Interviewer: What is the target?

Designer: A VapC family toxin from a type II toxin-antitoxin system of an Ignavibacteria bacterium, possibly just one domain of it.

Interviewer: And the site?

Designer: A mostly helical surface with both nonpolar and charged side chains. Every structure and binding outcome here is a model's prediction, not a measurement.

Interviewer: The target sequence is: MQNILLDTHALLWFDQEPERFSPRVKKALCRKSATIFVSPVSLYELQRKLEIGKLPQAARLLENIDRRMVDYDFRFLPITARHAIVAARLDWDHRDPFDRLLVAQATEENCTIVSADQRFSQAGIHVMW

The starting design, a 63-residue minibinder, is: MSSKNLSEEEKEKIREIIEEIEEKLKEIDEILEETKDESIEKEALWEKFDLLMKRRKLKKMLD

Folding the sequences together gives this model.
């Protein structure tokens, strides 16, 4: 089984412009053995940006998020107490708490992260884009 | 098509197209379960992605 975790921008791009993913990512997302996860962290980040007037295109995704998860066959990856502790302890110079939680989740749940942000590779997890 | 108001007749046509796509996706998944040929698998995954994106667009029209 292959566990895949979408970062915040990848989730939004899947909803809006999925054609922009590489052939490698497109193939990975379609494999029957793949489980595709979304973190509640990404929903928090998108909602915050929407509230301050950024990323208005996220509004419909957020309004319909439960249906989108069913339609896309995505699953939420819960944040646990261990994920929070691991995120705080990461030996990684990147300080963004949202990204640190995603890395902690990916590490503990053996996920590859789909992200254009190369900094995730520096945290010791597999990244594809 | 954007997320605008659709008539009930238009929505029903969209649901029929989605159902046709779901039948095709089921057939593609059966091929993926059975094949060990990498060329067949690659083409099936490509077609699956395209159909999923079409279904995604259609389902968004029903928002």
């Amino acid at each position: 089984m292959q566990n895949i975790l979408l970062d915040t921008h990848a989730l939004l791009w899947f909803d809006q412009e999925p054609e922009r993913f590489s052939p490698r990512v497109k193939k990975a997302l379609c494999r029957k053995s793949a489980t595709i996860f979304v973190s509640p962290v990404s929903l928090y980040e998108l909602q915050r940006k929407l509230e301050i007037g950024k990323l208005p295109q996220a509004a419909r995704l957020l309004e319909n998020i439960d249906r989108r998860m069913v339609d896309y066959d995505f699953r939420f990856l819960p944040i646990t107490a261990r994920h929070a502790i691991v995120a705080a302890r990461l030996d990684w110079d990147h300080r963004d708490p949202f990204d640190r939680l995603l890395v902690a989740q990916a590490t503990e749940e053996n996920c590859t992260i789909v992200s254009a942000d190369q900094r995730f590779s520096q945290a010791g997890i597999h990244v594809m884009w | 098509m954007s997320s605008k108001n659709l008539s009930e007749e238009e929505k029903e046509k969209i649901r029929e197209i989605i159902e046709e796509i779901e039948e095709k996706l089921k057939e593609i998944d059966e091929i993926l379960e059975e094949t060990k040929d990498e060329s067949i698998e690659k083409e099936a995954l490509w077609e699956k992605f395209d159909l999923l994106m079409k279904r995604r667009k259609l389902k968004k029209m029903l928002d």

Each design is compared with the parent sequence, meaning the best so far. Is the binder substitution K48L deleterious to binding?

Designer: Yes, it is predicted to be. Binder K48, in helix 2, lies against target C30 and hydrogen-bonds to its backbone. Leucine's side chain cannot make that bond, which may be why the model finds no reliable binding arrangement.

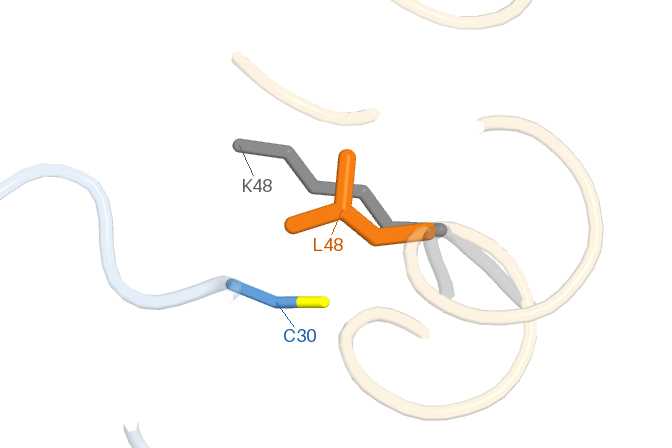
K48L beside target C30, with the variant laid onto the parent's pose and the old side chain gray, the new one orange and the target blue. Dashes in these pictures mark polar contacts in a single prediction; only those that persist from model to model count as bonds in the text.

Interviewer: Categorise S3N: affinity-enhancing, affinity-reducing or affinity-neutral.

Designer: Affinity-neutral, by prediction. Binder S3, in a loop, hydrogen-bonds to target R60, while asparagine makes no lasting contact. That bond seems dispensable, and the parent stays.

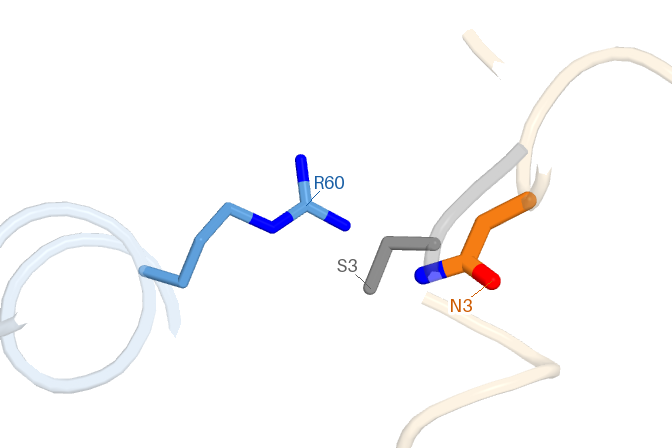
S3N with target R60.

Interviewer: Would L45Q hurt how this binder sticks?

Designer: Yes, it's predicted to hurt. L45, in binder helix 2, rests against target K27, C30 and R31. With glutamine, the placement becomes uncertain. Lysine and arginine have greasy stems below their charged tips, which probably suit leucine better than a polar amide.

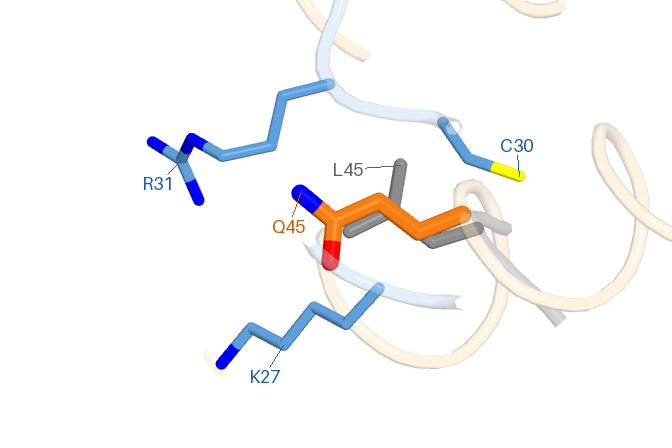
L45Q with target K27, C30 and R31.

Interviewer: Does M53I tend to improve or spoil binding?

Designer: It is expected to spoil it. Binder M53, also in helix 2, touches target F14 and P18, and the variant has no dependable pose. Isoleucine is nonpolar too, so its shorter, branched shape is the likely problem.

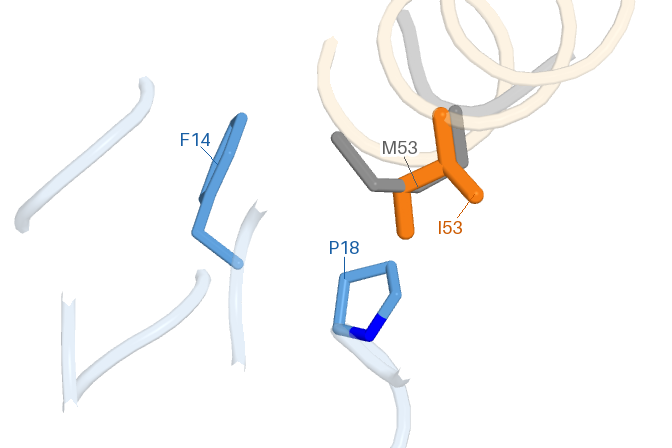
M53I with target F14 and P18.

Interviewer: Is D63F deleterious?

Designer: Yes, according to the model. D63, the binder's C-terminal residue, forms salt bridges with target R67 and R68. Phenylalanine removes the side-chain charge that complements them, and no convincing complex emerges.

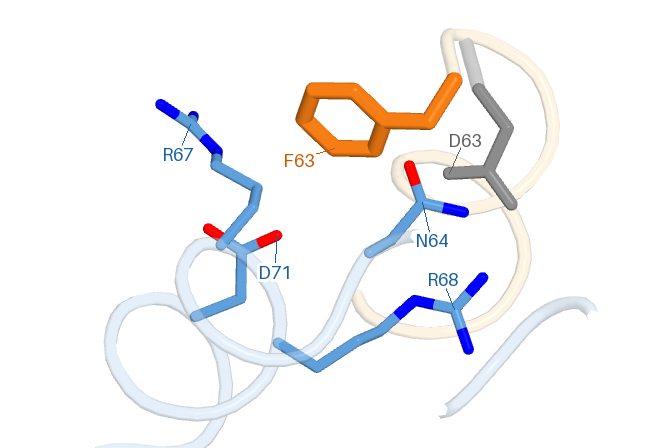
D63F with target N64, R67, R68 and D71.

Interviewer: How would you categorise K48F?

Designer: Affinity-reducing, as modelled, with no trustworthy pose. Like leucine, phenylalanine offers nonpolar surface but cannot replace lysine's hydrogen bond to the backbone of target C30.

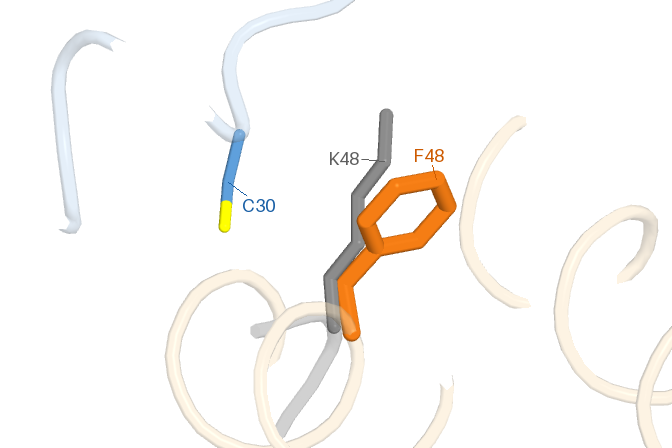
K48F with target C30.

Interviewer: Would D63W hurt?

Designer: Yes, it's predicted to, and the binder's position is left unresolved. Aromatic rings can stack against arginine, but neither ring tried here replaces aspartate. Target R67 and R68 seem to favor a negative partner.

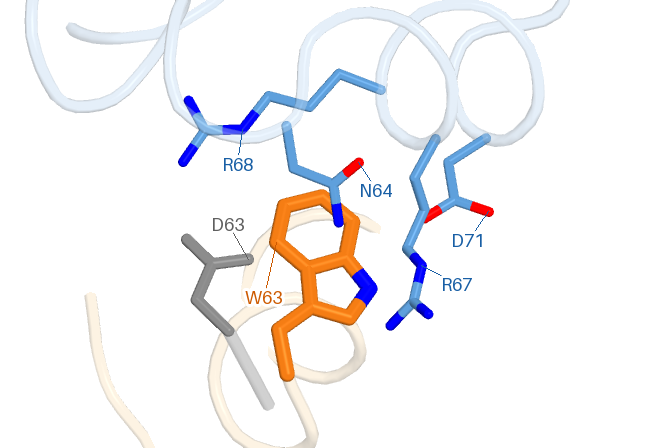
D63W with target N64, R67, R68 and D71.

Interviewer: Does L52Y improve or spoil binding?

Designer: The prediction is that it spoils it. Binder L52, in helix 2, only grazes target C30, yet tyrosine leaves no credible pose. The larger ring may crowd the interface, though the contacts don't establish that.

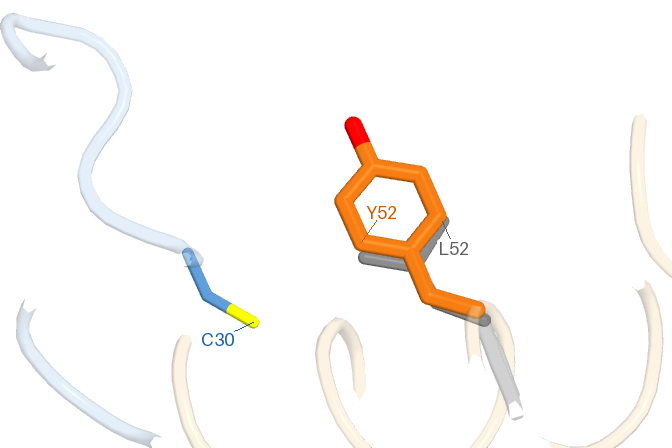
L52Y with target C30.

Interviewer: Is L62I deleterious?

Designer: Yes, in the prediction. Binder L62, at the end of helix 2, just brushes target R67, and with isoleucine the model cannot settle on a complex. So faint a contact doesn't explain the result.

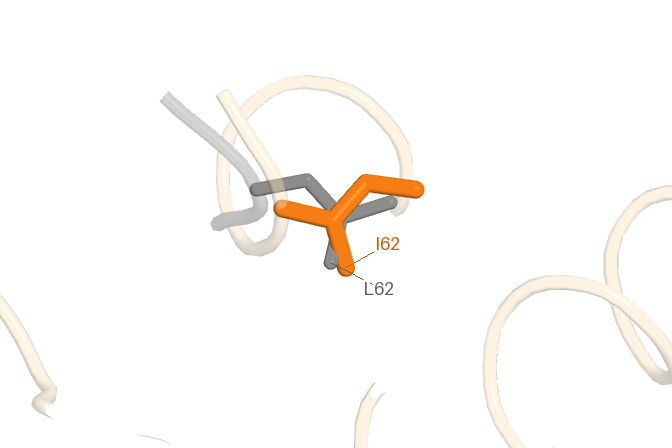
L62I, with no target residue close enough to draw.

Interviewer: Categorise E33W.

Designer: Predicted affinity-reducing. E33, in binder helix 1, lies against target K32 and forms a salt bridge with it. Tryptophan gives up that charge pairing, which plausibly contributes to the lack of a reliable pose.

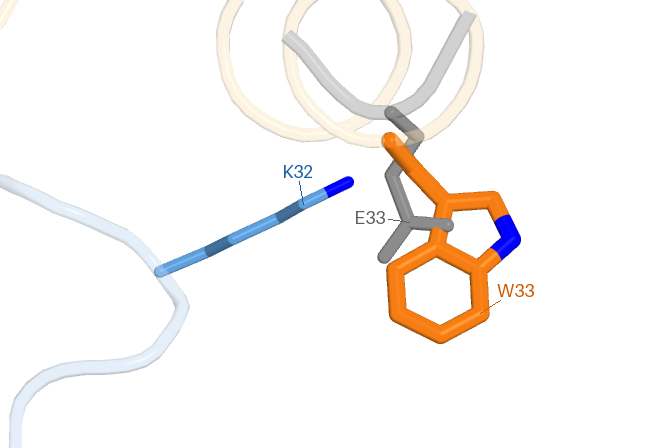
E33W with target K32.

Interviewer: Would K48R hurt?

Designer: Yes, it's expected to, again with an uncertain placement. Arginine keeps the positive charge and can donate hydrogen bonds, so those properties alone aren't enough. Given all three replacements, I infer that lysine's slim shape and compact tip fit best against target C30. The parent is still the starting design.

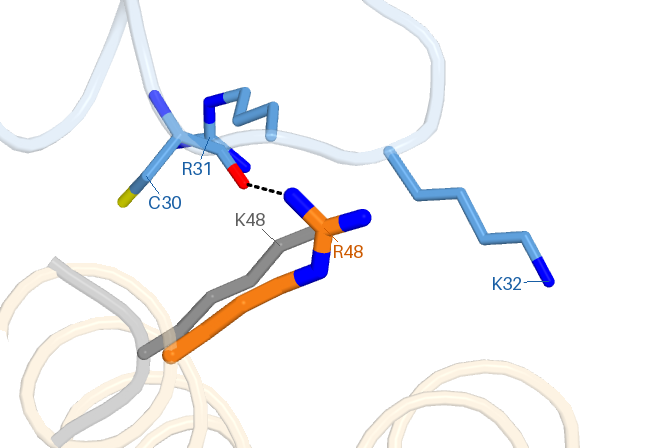
K48R with target C30, R31 and K32.

Interviewer: Does F49W tend to improve or spoil binding?

Designer: It is predicted to improve it greatly. In binder helix 2, F49 sits against target P18, K26 and C30. Tryptophan keeps those contacts and also reaches F14 and L29, so its larger ring probably covers this nonpolar patch more fully. This design becomes the parent sequence.

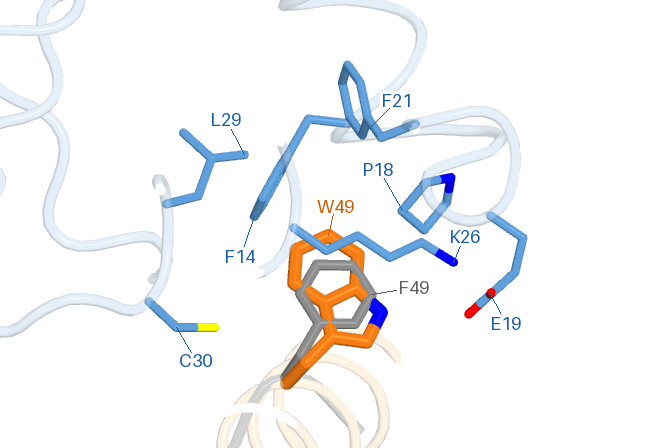
F49W with target F14, P18, E19, F21, K26, L29 and C30.

Interviewer: Is M53H deleterious?

Designer: Yes, severely so in the model. Histidine keeps methionine's contact with target P18 but loses F14. Nearby, binder R56 also loses its hydrogen bonds to the backbones of target F14 and Q16. Taken with the isoleucine result, this suggests that a long, flexible, nonpolar side chain fits here, and may help seat its neighbor. M53 stays.

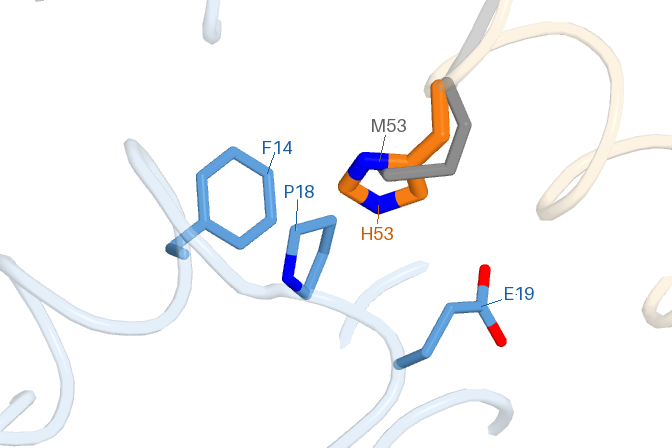
M53H with target F14, P18 and E19.

Interviewer: Which category does K42D fall into?

Designer: Affinity-enhancing, by prediction. Binder K42, in helix 2, has no stable contact with the target, whereas aspartate forms a salt bridge with target K27. Reversing the charge probably brings attraction, and may remove repulsion, beside this positive stretch. The parent sequence now carries F49W and K42D.

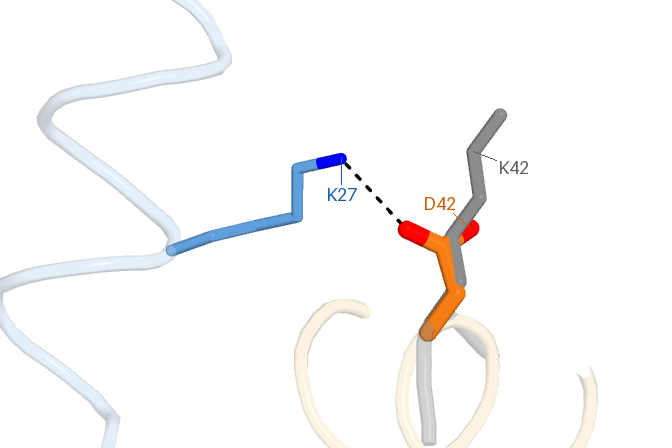
K42D with target K27.

Interviewer: Would W49F hurt?

Designer: Yes, it's predicted to hurt a great deal. In this parent, W49 touches target F14, P18, K26 and C30, though no longer L29. Phenylalanine keeps all but F14. Reaching F14 therefore looks central to tryptophan's advantage, and D42 doesn't make up for losing it. W49 stays.

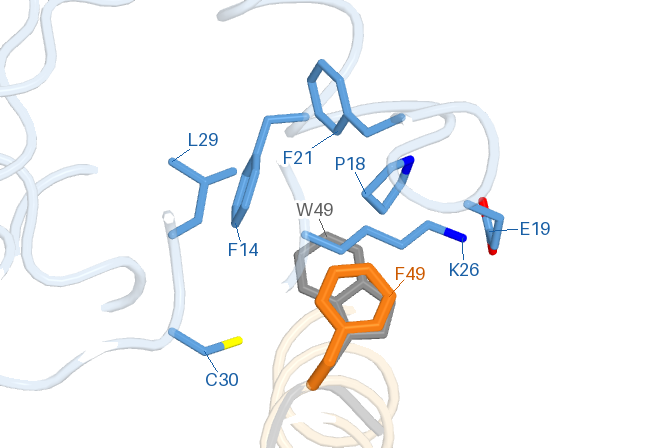
W49F with target F14, P18, E19, F21, K26, L29 and C30.

Interviewer: Does M1V improve or spoil binding?

Designer: It seems to do neither in the model. At the binder's N-terminal loop, neither methionine nor valine holds a contact with the target, so the parent is unchanged.

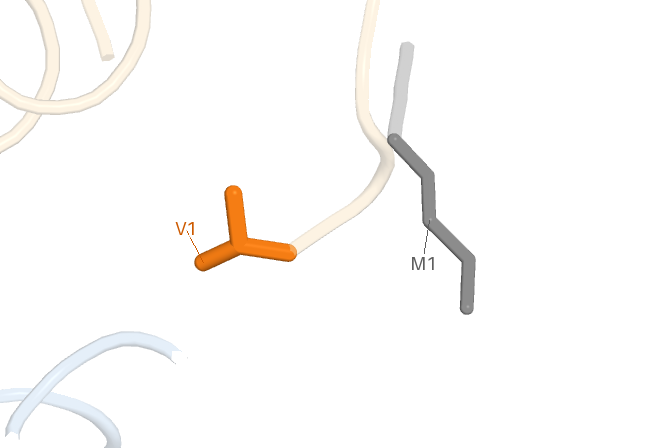
M1V, with the old binder laid onto the new pose and no target residue close enough to draw.

Interviewer: Which design is best overall?

Designer: The one carrying F49W and K42D. It has a confidently modelled interface and is predicted to bind far better than the starting design. Its sequence is: MSSKNLSEEEKEKIREIIEEIEEKLKEIDEILEETKDESIEDEALWEKWDLLMKRRKLKKMLD

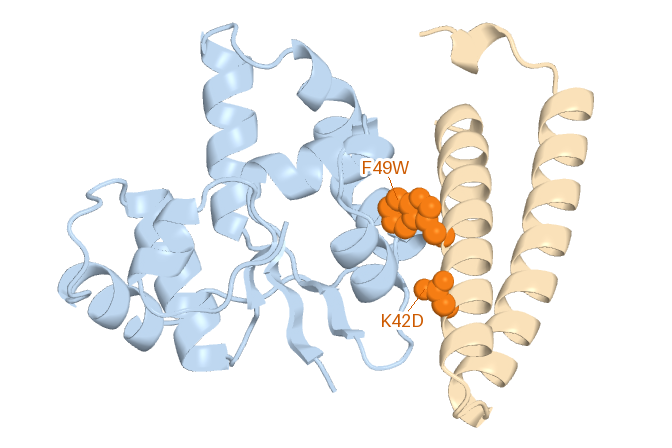
The whole final complex, with the target pale blue, the binder pale orange and the substituted side chains, D42 and W49, as orange spheres.

Interviewer: What does this target want from a binder?

Designer: The predictions favor a helix with a well-fitted nonpolar center and charged flanks. In the center, they favor tryptophan at binder position 49 and methionine at 53, both reaching target F14 and P18, with leucine at 45 and lysine at 48 against target C30. On the flanks, they favor acids facing the target's positive residues: binder D42 with K27, binder E33 near K32, and binder D63 with R60, R67 and R68.

Other contacts in the final model go untested by substitution. Binder W46 rests on target P23, K26 and K27. Binder R55, R56, K59 and K60 hydrogen-bond to the target's backbone, and K59 also pairs with target D71.

The predictions argue against a smaller ring at binder position 49, glutamine at 45, isoleucine or histidine at 53, and aromatic rings at 33, 52 or 63. Even conservative changes such as K48R and L62I fare worse in the starting design, while the substitutions tried at positions 1 and 3 make little difference.